Client: How does a small helical binder hold on to a surface that mixes greasy side chains, exposed backbone and charges of both signs? My target is a bacterial glycerol-3-phosphate cytidylyltransferase.

The target sequence: MSDKTKRVVGFTLGCFDLFHIGHINLLRNARALCDTLIVGVCSDEYMLNNKREPIYALNDRMEILKACKYCDVVVPEDTLEKVELYNKYKFDILFVGSDWYGDERYIVWEKQLKEIGVSVVYLPYTNEVSSSKIIQKIAQMRQIH

The starting minibinder: MSEERKRRIREVAAERELLSPEHYDRVIRQLRASGRFSEEEIEELGRRYGEAMQEILADLIERLRAIAAQ

Predicted starting complex, target first:
Amino acid sequence: MSDKTKRVVGFTLGCFDLFHIGHINLLRNARALCDTLIVGVCSDEYMLNNKREPIYALNDRMEILKACKYCDVVVPEDTLEKVELYNKYKFDILFVGSDWYGDERYIVWEKQLKEIGVSVVYLPYTNEVSSSKIIQKIAQMRQIH
Amino acid sequence: MSEERKRRIREVAAERELLSPEHYDRVIRQLRASGRFSEEEIEELGRRYGEAMQEILADLIERLRAIAAQ
């Protein structure tokens, strides 16, 4: 404690709708590699334009994340440009789901971040614990009287 | 019936990657790439990550034993 150790700040960005165990696993793994984990949460408008209508509104998604013990700071964030995110949050590590590994945009972002001393770490993504699987299960359950 | 087995298979597959030496080595390489961390800092982060992964393994084993006992 008395010896000064530089604090490691991690950042990850997502929509985190229908919060599930896959989200928890990703955040748990990210938090194991940093002292402070900042979690950016995409807006309802971002989801409508790029994904789907959110099931939970932005404020609810943020409040759920704030209750998660692996999230130290929760912020609304629609910016995808990683250097801009670095200028805002000053993180040492960007955490990304491994399904993005090798993506052309991420290759460029990795190079940009490397030049400013930021590591990009790809973590396993539990893809099939998804909102579609949850919706399918709910539909099946509703057929029982 | 098969719903629980399908979920278990997906869960094991995700945890298998997490526990692999290839995943660990990849994480270490990625941490090192920026030059931000000294080798001592990388060793510390790797130790923390390895301990967290061991806790996940222990939890997975306990859950599999509970399912098998049914």
């Amino acid at each position: 404690m008395s010896d000064k150790t530089k604090r490691v700040v991690g950042f990850t960005l997502g929509c985190f709708d229908l919060f599930h165990i896959g989200h928890i696993n990703l955040l748990r793994n990210a938090r194991a590699l940093c002292d402070t984990l900042i979690v950016g949460v995409c807006s309802d408008e971002y989801m409508l334009n790029n994904k789907r209508e959110p099931i939970y509104a932005l404020n609810d998604r943020m409040e759920i994340l704030k209750a998660c013990k692996y999230c130290d700071v929760v912020v609304p964030e629609d910016t995808l440009e990683k250097v801009e995110l670095y200028n805002k949050y000053k993180f040492d590590i960007l955490f990304v789901g491994s399904d993005w590994y090798g993506d052309e945009r991420y290759i460029v972002w990795e190079k940009q971040l490397k030049e400013i001393g930021v590591s990009v770490v790809y973590l396993p993504y539990t893809n099939e614990v998804s909102s579609s699987k949850i919706i399918q299960k709910i539909a099946q359950m509703r057929q029982i009287h | 019936m098969s719903e629980e087995r399908k979920r278990r298979i997906r869960e094991v597959a995700a945890e298998r990657e997490l526990l692999s030496p290839e995943h660990y080595d990849r994480v270490i390489r990625q941490l090192r790439a920026s030059g931000r961390f000294s080798e001592e800092e990388i060793e510390e982060l790797g130790r923390r990550y390895g301990e967290a992964m061991q806790e996940i393994l222990a939890d997975l084993i306990e859950r599999l034993r509970a399912i098998a006992a049914q």

Consultant: It has to cover the nonpolar parts while giving polar groups partners in place of water. At the start, the binder's second helix and the following loop lie against the target's strands around Ile93 and Val121, while its third helix faces the target's helix bearing Arg28 and Leu33. All structures and binding effects here are computed, and however plausible, none is measured. Each design is compared with the incumbent, the best so far.

Client: What does E17Q do, in the first helix?

Consultant: It leaves predicted affinity about the same. The binder's Glu17 only grazes the target's Pro124, and Gln17 finds no lasting partner, so this charge seems to matter little.

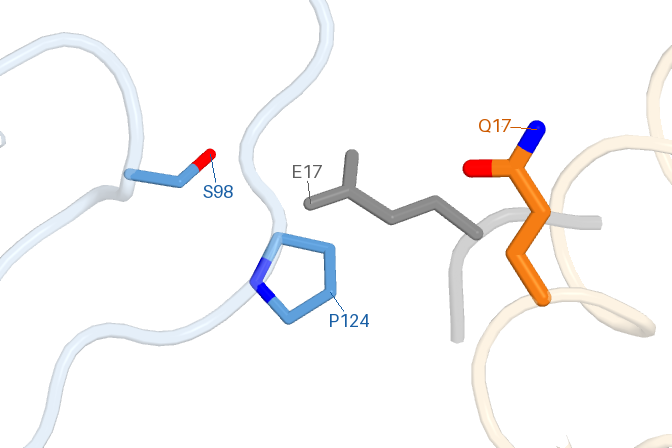
E17Q near the target's Ser98 and Pro124, with the old side chain gray, the new one orange and target residues blue. The close-ups each come from a single predicted structure, whose polar contacts are dashed; the discussion ignores those that don't recur across predictions.

Client: And S34N, in the loop after the second helix?

Consultant: The calculation has no real preference. Asn34 lies against the target's Gly117, Val118 and Ser119 as serine does, but drops the hydrogen bond to Ser119. Salt bridges appearing elsewhere, including binder Glu55 to target Arg28, may compensate.

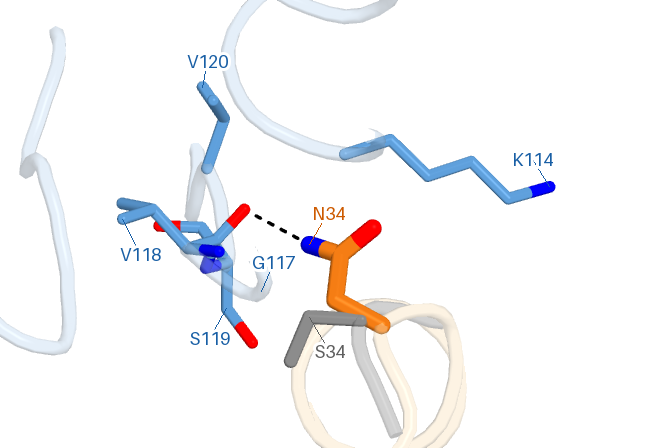
S34N beside the target's Lys114 and Gly117 through Val120.

Client: What about A33K, in the second helix?

Consultant: The modelled interaction hardly changes. Alanine and lysine both merely brush the target's Lys114, so the added charge probably stays in water. The starting design remains the incumbent.

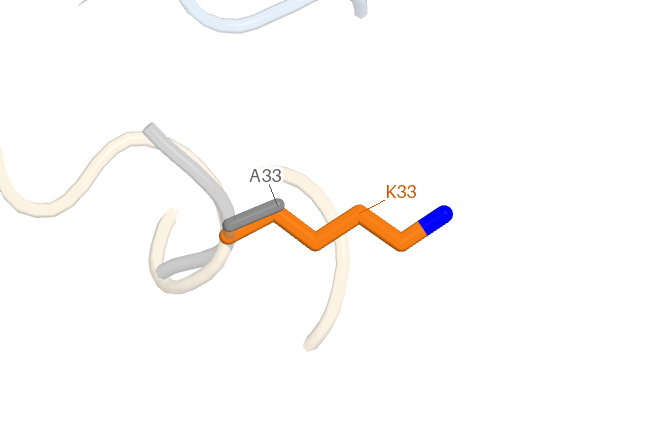
A33K, with no target residue close enough to draw.

Client: How does R36E fare in the loop?

Consultant: It is strongly disfavored by the calculation. The binder's Arg36 forms a salt bridge with the target's Asp92 and rests against Gly117 and the like-charged Lys6. With glutamate, no reliable binding arrangement emerges. I infer that facing Asp92 with another acid costs more than any attraction to Lys6 returns.

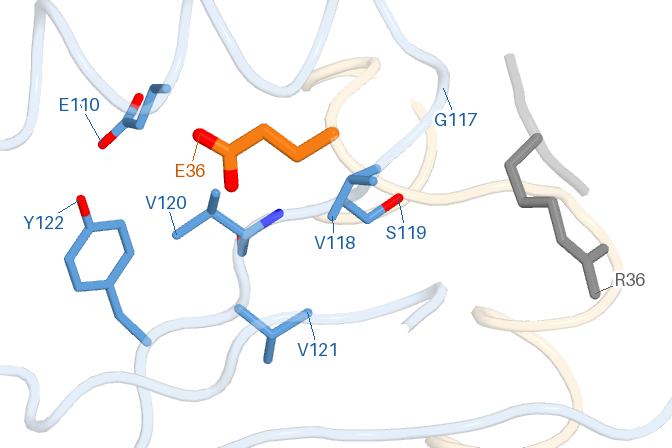
R36E laid onto the earlier pose, with the target's Glu110 and Gly117 through Tyr122.

Client: What happens with L31I, in the second helix?

Consultant: Predicted affinity holds about level. Leu31 sits against the target's Ile93 and Val121, whereas Ile31 meets Leu33 instead, and both keep a backbone hydrogen bond to Ser119. Apparently either shape finds suitable nonpolar company.

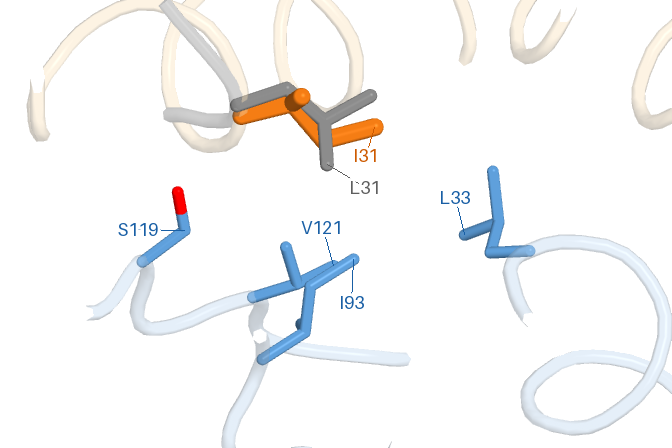
L31I among the target's Leu33, Ile93, Ser119 and Val121.

Client: And its neighbor, Q30R?

Consultant: The modelled interaction gets much weaker. The binder's Gln30 lies on the target's Val121 and hydrogen-bonds to the backbone of Tyr122, while Arg30 only skims Ser119 and Val120. The binder shifts, and its Leu31 loses its hold on Ser119 and Val121. A neutral amide suits exposed strand backbone, and the longer, charged arginine seems unable to take its place.

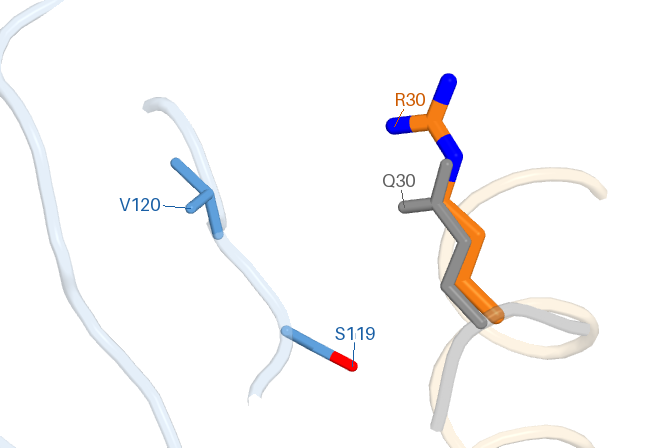
Q30R near the target's Ser119 and Val120, with the old binder laid onto the new pose.

Client: What does D59E do, in the third helix?

Consultant: It is expected to enhance affinity. Asp59 has no consistent partner, but Glu59 forms a salt bridge with the target's Arg28, plausibly because the extra methylene improves its reach. The binder's Glu55 also pairs with Arg28, and its Leu18 gains contact with the target's Thr126, so the benefit may be shared. D59E is carried forward in the new incumbent.

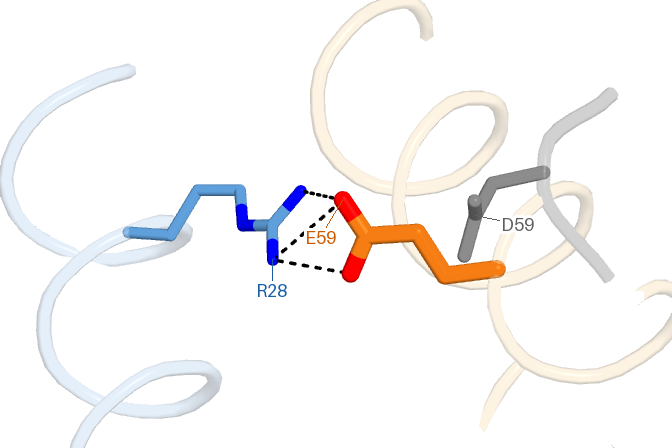
D59E with the target's Arg28.

Client: How about R48S, in the same helix?

Consultant: Expect a large reduction in affinity. The binder's Arg48 forms a salt bridge with the target's Asp35, leans on Ala32, and hydrogen-bonds to the backbone of Ala32 and Cys34, despite the target's Arg31 nearby. Serine has neither that reach nor that charge, and the variant finds no dependable placement.

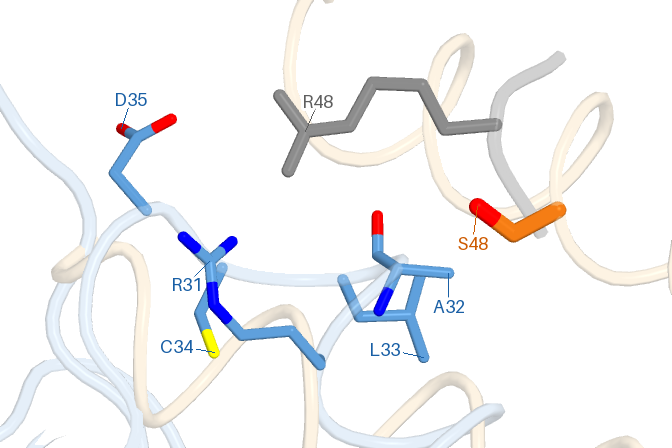
R48S laid onto the earlier pose, with the target's Arg31 through Asp35.

Client: And R63V, farther along?

Consultant: The calculation disfavors it. Arg63 only grazes the target's Ile21 and valine has no steady partner, so local contacts explain little. Distant contacts rearrange, with binder Glu4 losing its salt bridge to target Lys137. Valine's poor fit to helices might contribute.

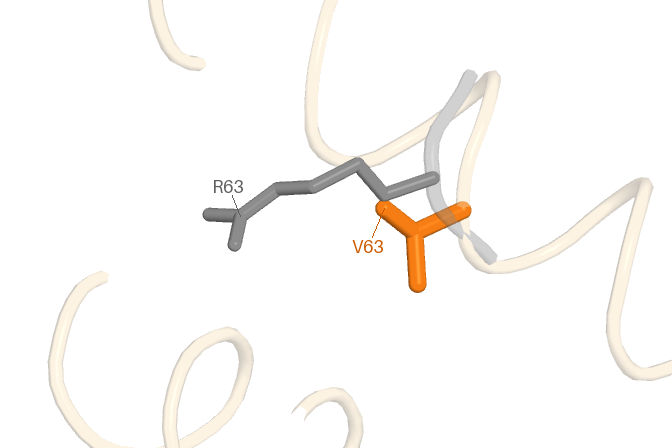
R63V with the old binder laid onto the new pose and no target residue close enough to draw.

Client: What comes of L18F, in the first helix?

Consultant: The modelled interaction gets weaker. Leu18 nestles against the target's Pro124, Tyr125 and Thr126, but Phe18 keeps only Pro124. The bridge from binder Glu55 to target Arg28 also goes. The rigid ring seems to fit this loop less well than leucine's branched chain.

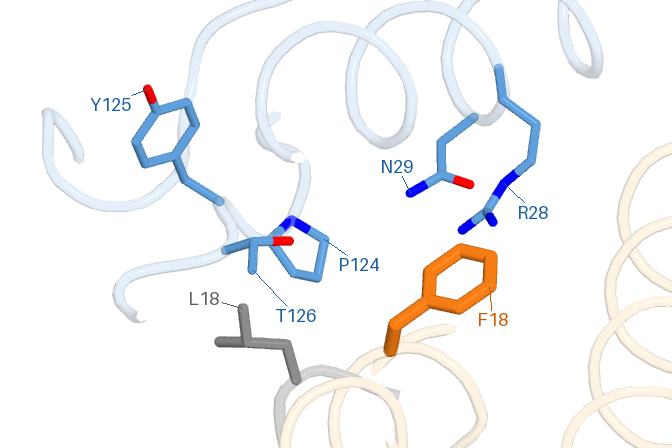
L18F with the target's Arg28, Asn29 and Pro124 through Thr126.

Client: And E11K, in that helix too?

Consultant: It is expected to reduce affinity. Glu11 just brushes the target's Glu128, while Lys11 lies against Glu128 and Val129 without forming a salt bridge. Meanwhile the binder's Glu4 and Glu55 lose their bridges to the target's Lys137 and Arg28. Those losses may outweigh the local gain.

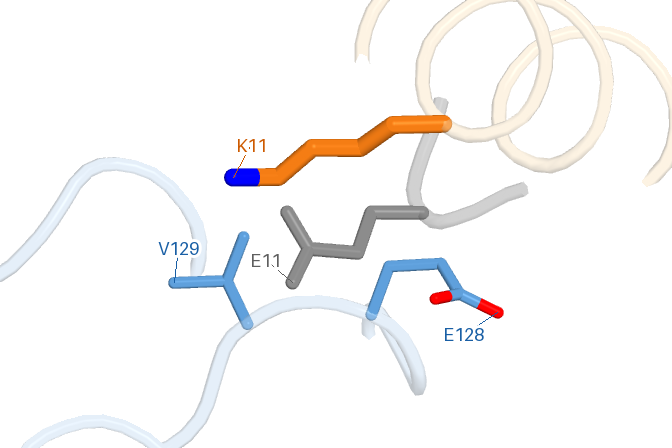
E11K beside the target's Glu128 and Val129.

Client: What about H23F, in the second helix?

Consultant: This edit is favored by the calculation. His23 contacts only the target's Pro124, whereas Phe23 spreads across Ser98, Tyr122, Leu123 and Pro124. A nonpolar ring probably covers this largely hydrophobic patch better than polar imidazole does. H23F joins D59E in the incumbent.

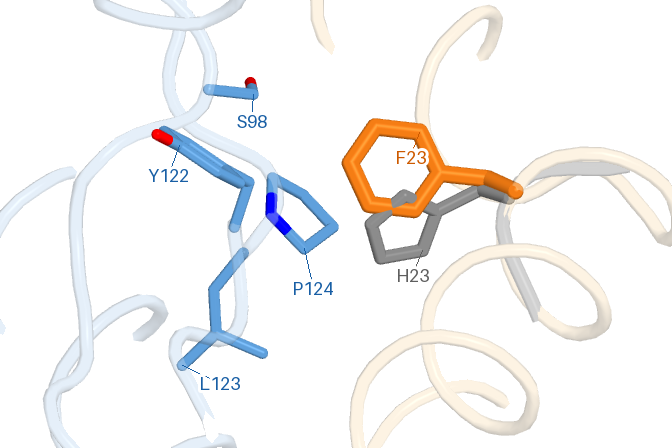
H23F against the target's Ser98, Tyr122, Leu123 and Pro124.

Client: How does E15M do, in the first helix?

Consultant: Predicted affinity falls. Glu15 rests on the target's Val129, but methionine settles on nothing. The binder's Phe23 also slips off the target's Tyr122 and Leu123, and its Leu18 off Thr126, which may account for the drop. Extra hydrophobicity seems of little use without a surface to cover.

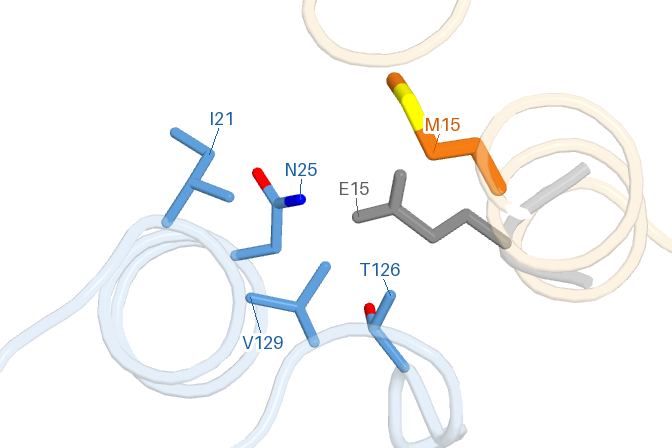
E15M with the target's Ile21, Asn25, Thr126 and Val129.

Client: What does R48I do?

Consultant: The modelled interaction becomes far weaker. In the incumbent, Arg48 still touches the target's Ala32 and pairs with Asp35; with isoleucine, the binder has no trustworthy position. Nonpolar bulk apparently cannot replace the charge pair.

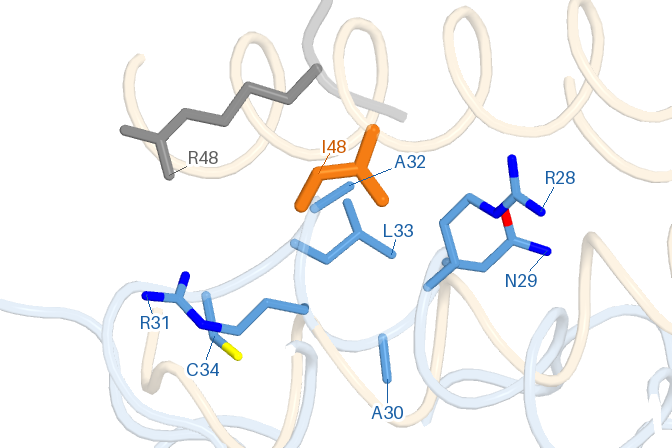
R48I laid onto the earlier pose, with the target's Arg28 through Cys34.

Client: And F23S?

Consultant: It is expected to reduce affinity. Serine gives up the ring's contacts with the target's Ser98, Tyr122 and Leu123 and scarcely reaches Pro124. The binder's Arg26 also leaves the target's Tyr101. Together with the histidine comparison, this suggests that the position rewards a large nonpolar surface.

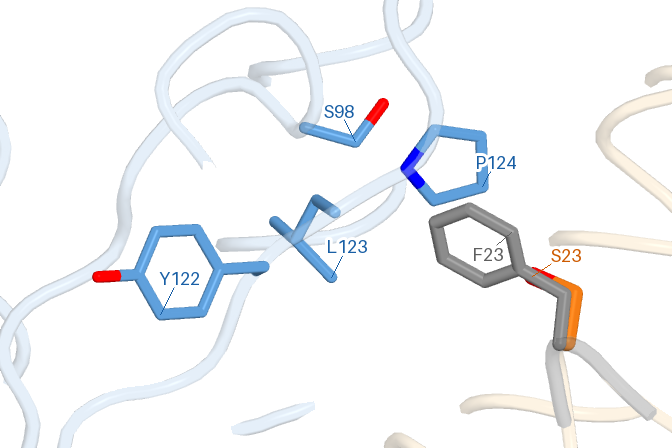
F23S with the target's Ser98, Tyr122, Leu123 and Pro124.

Client: What about R48Y?

Consultant: The calculation disfavors it heavily. Tyrosine is large and can donate a hydrogen bond, but cannot reproduce arginine's salt bridge to the target's Asp35, and no credible complex emerges. Serine, isoleucine and tyrosine all lack the positive charge, making that the likeliest common cause.

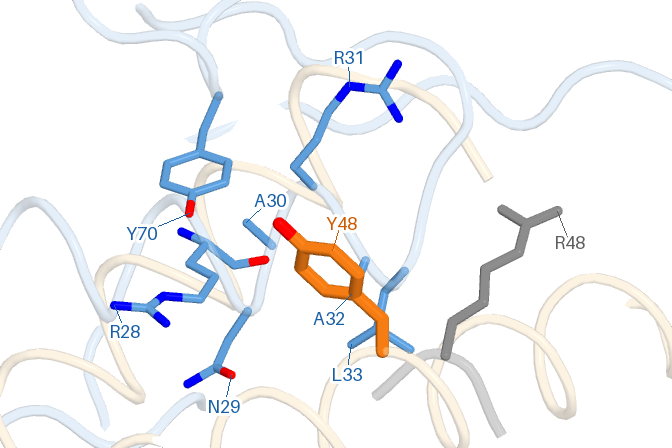
R48Y laid onto the earlier pose, with the target's Arg28 through Leu33 and Tyr70.

Client: How does R36E behave now that the binder carries D59E and H23F?

Consultant: Again, it is expected to reduce affinity sharply. Arg36 still bridges to the target's Asp92 beside Lys6, and the glutamate variant has no convincing placement. The gains elsewhere do not appear to cover this charge reversal.

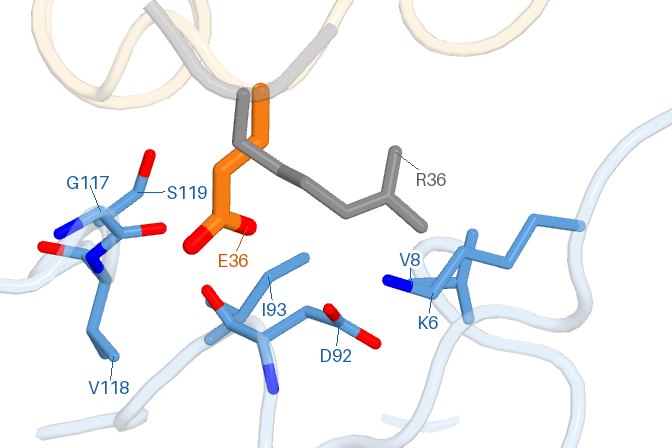
R36E laid onto the earlier pose, with the target's Lys6, Val8, Asp92, Ile93 and Gly117 through Ser119.

Client: And E55M, in the third helix?

Consultant: The modelled interaction weakens greatly. Glu55 forms a salt bridge with the target's Arg28, which methionine only skims, and first-helix contacts with the target's Thr126, Val129 and Lys137 also loosen. The binder's Glu59 seemingly does not suffice as Arg28's acidic partner.

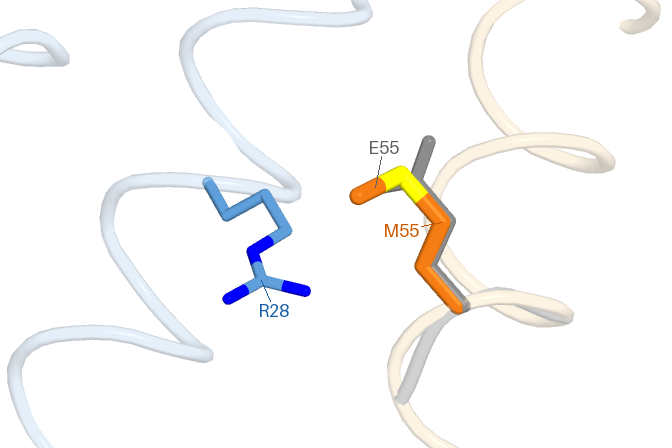
E55M with the target's Arg28.

Client: What about A52L, a turn away?

Consultant: It is disfavored by the calculation. Ala52 lies against the target's Arg28, and leucine adds Asn29 and Ala32, but the binder's Glu4 and Arg7 lose touch with the target's Lys137. The bulk may nudge the binder out of position, though the contacts leave the cause uncertain.

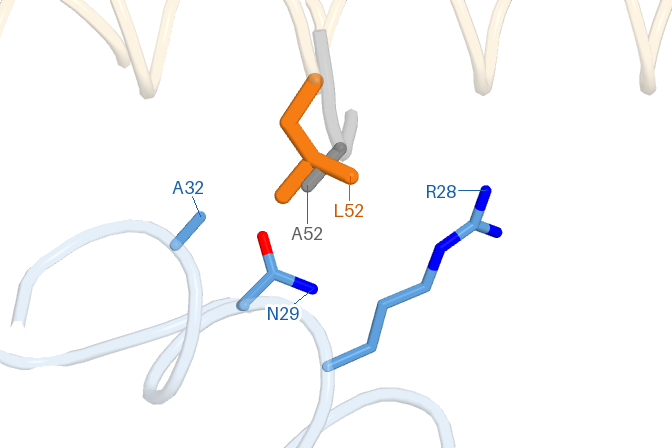
A52L against the target's Arg28, Asn29 and Ala32.

Client: Which design comes out best overall?

Consultant: The one carrying D59E and H23F. Its modelled interaction is far stronger than the starting design's, and its interface is predicted with confidence.

Its sequence: MSEERKRRIREVAAERELLSPEFYDRVIRQLRASGRFSEEEIEELGRRYGEAMQEILAELIERLRAIAAQ

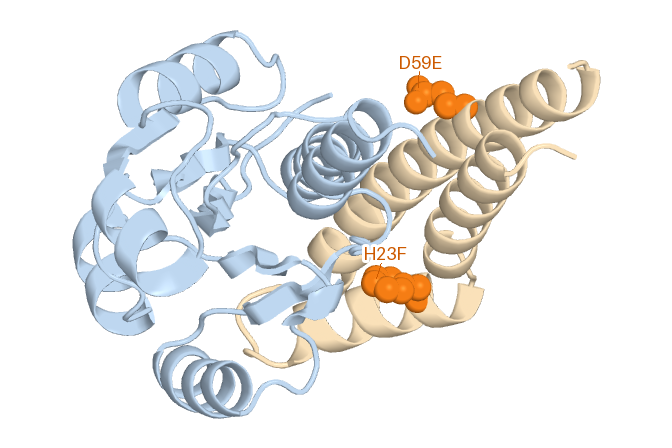
The final complex, with the target pale blue, the binder pale orange and the side chains that differ from the start as orange spheres.

Client: So what does this target want from a binder?

Consultant: The predictions favor a nonpolar center bordered by matched charges. On the binder, that means Phe23 over the target's Tyr122 to Pro124, Leu18 against Pro124 to Thr126, and leucine or isoleucine at 31. Gln30 supplies a neutral amide for the target's strand backbone. The binder's Phe37, Leu45 and Tyr49 also cover nonpolar surface, though no edit tests them.

Around that center, the predictions favor binder Arg36 facing target Asp92, binder Arg48 facing target Asp35, and glutamates at 55 and 59 facing target Arg28. They also favor keeping the binder's Glu11, Glu15 and Arg63, for less clear reasons, while positions 17, 33 and 34 tolerate the edits tried.

They weigh most heavily against an acid at 36, an uncharged residue at 48, methionine at 55 and arginine at 30. They also discourage a small polar residue at 23 and extra bulk at 18 or 52, where a bigger side chain comes with lost contacts elsewhere.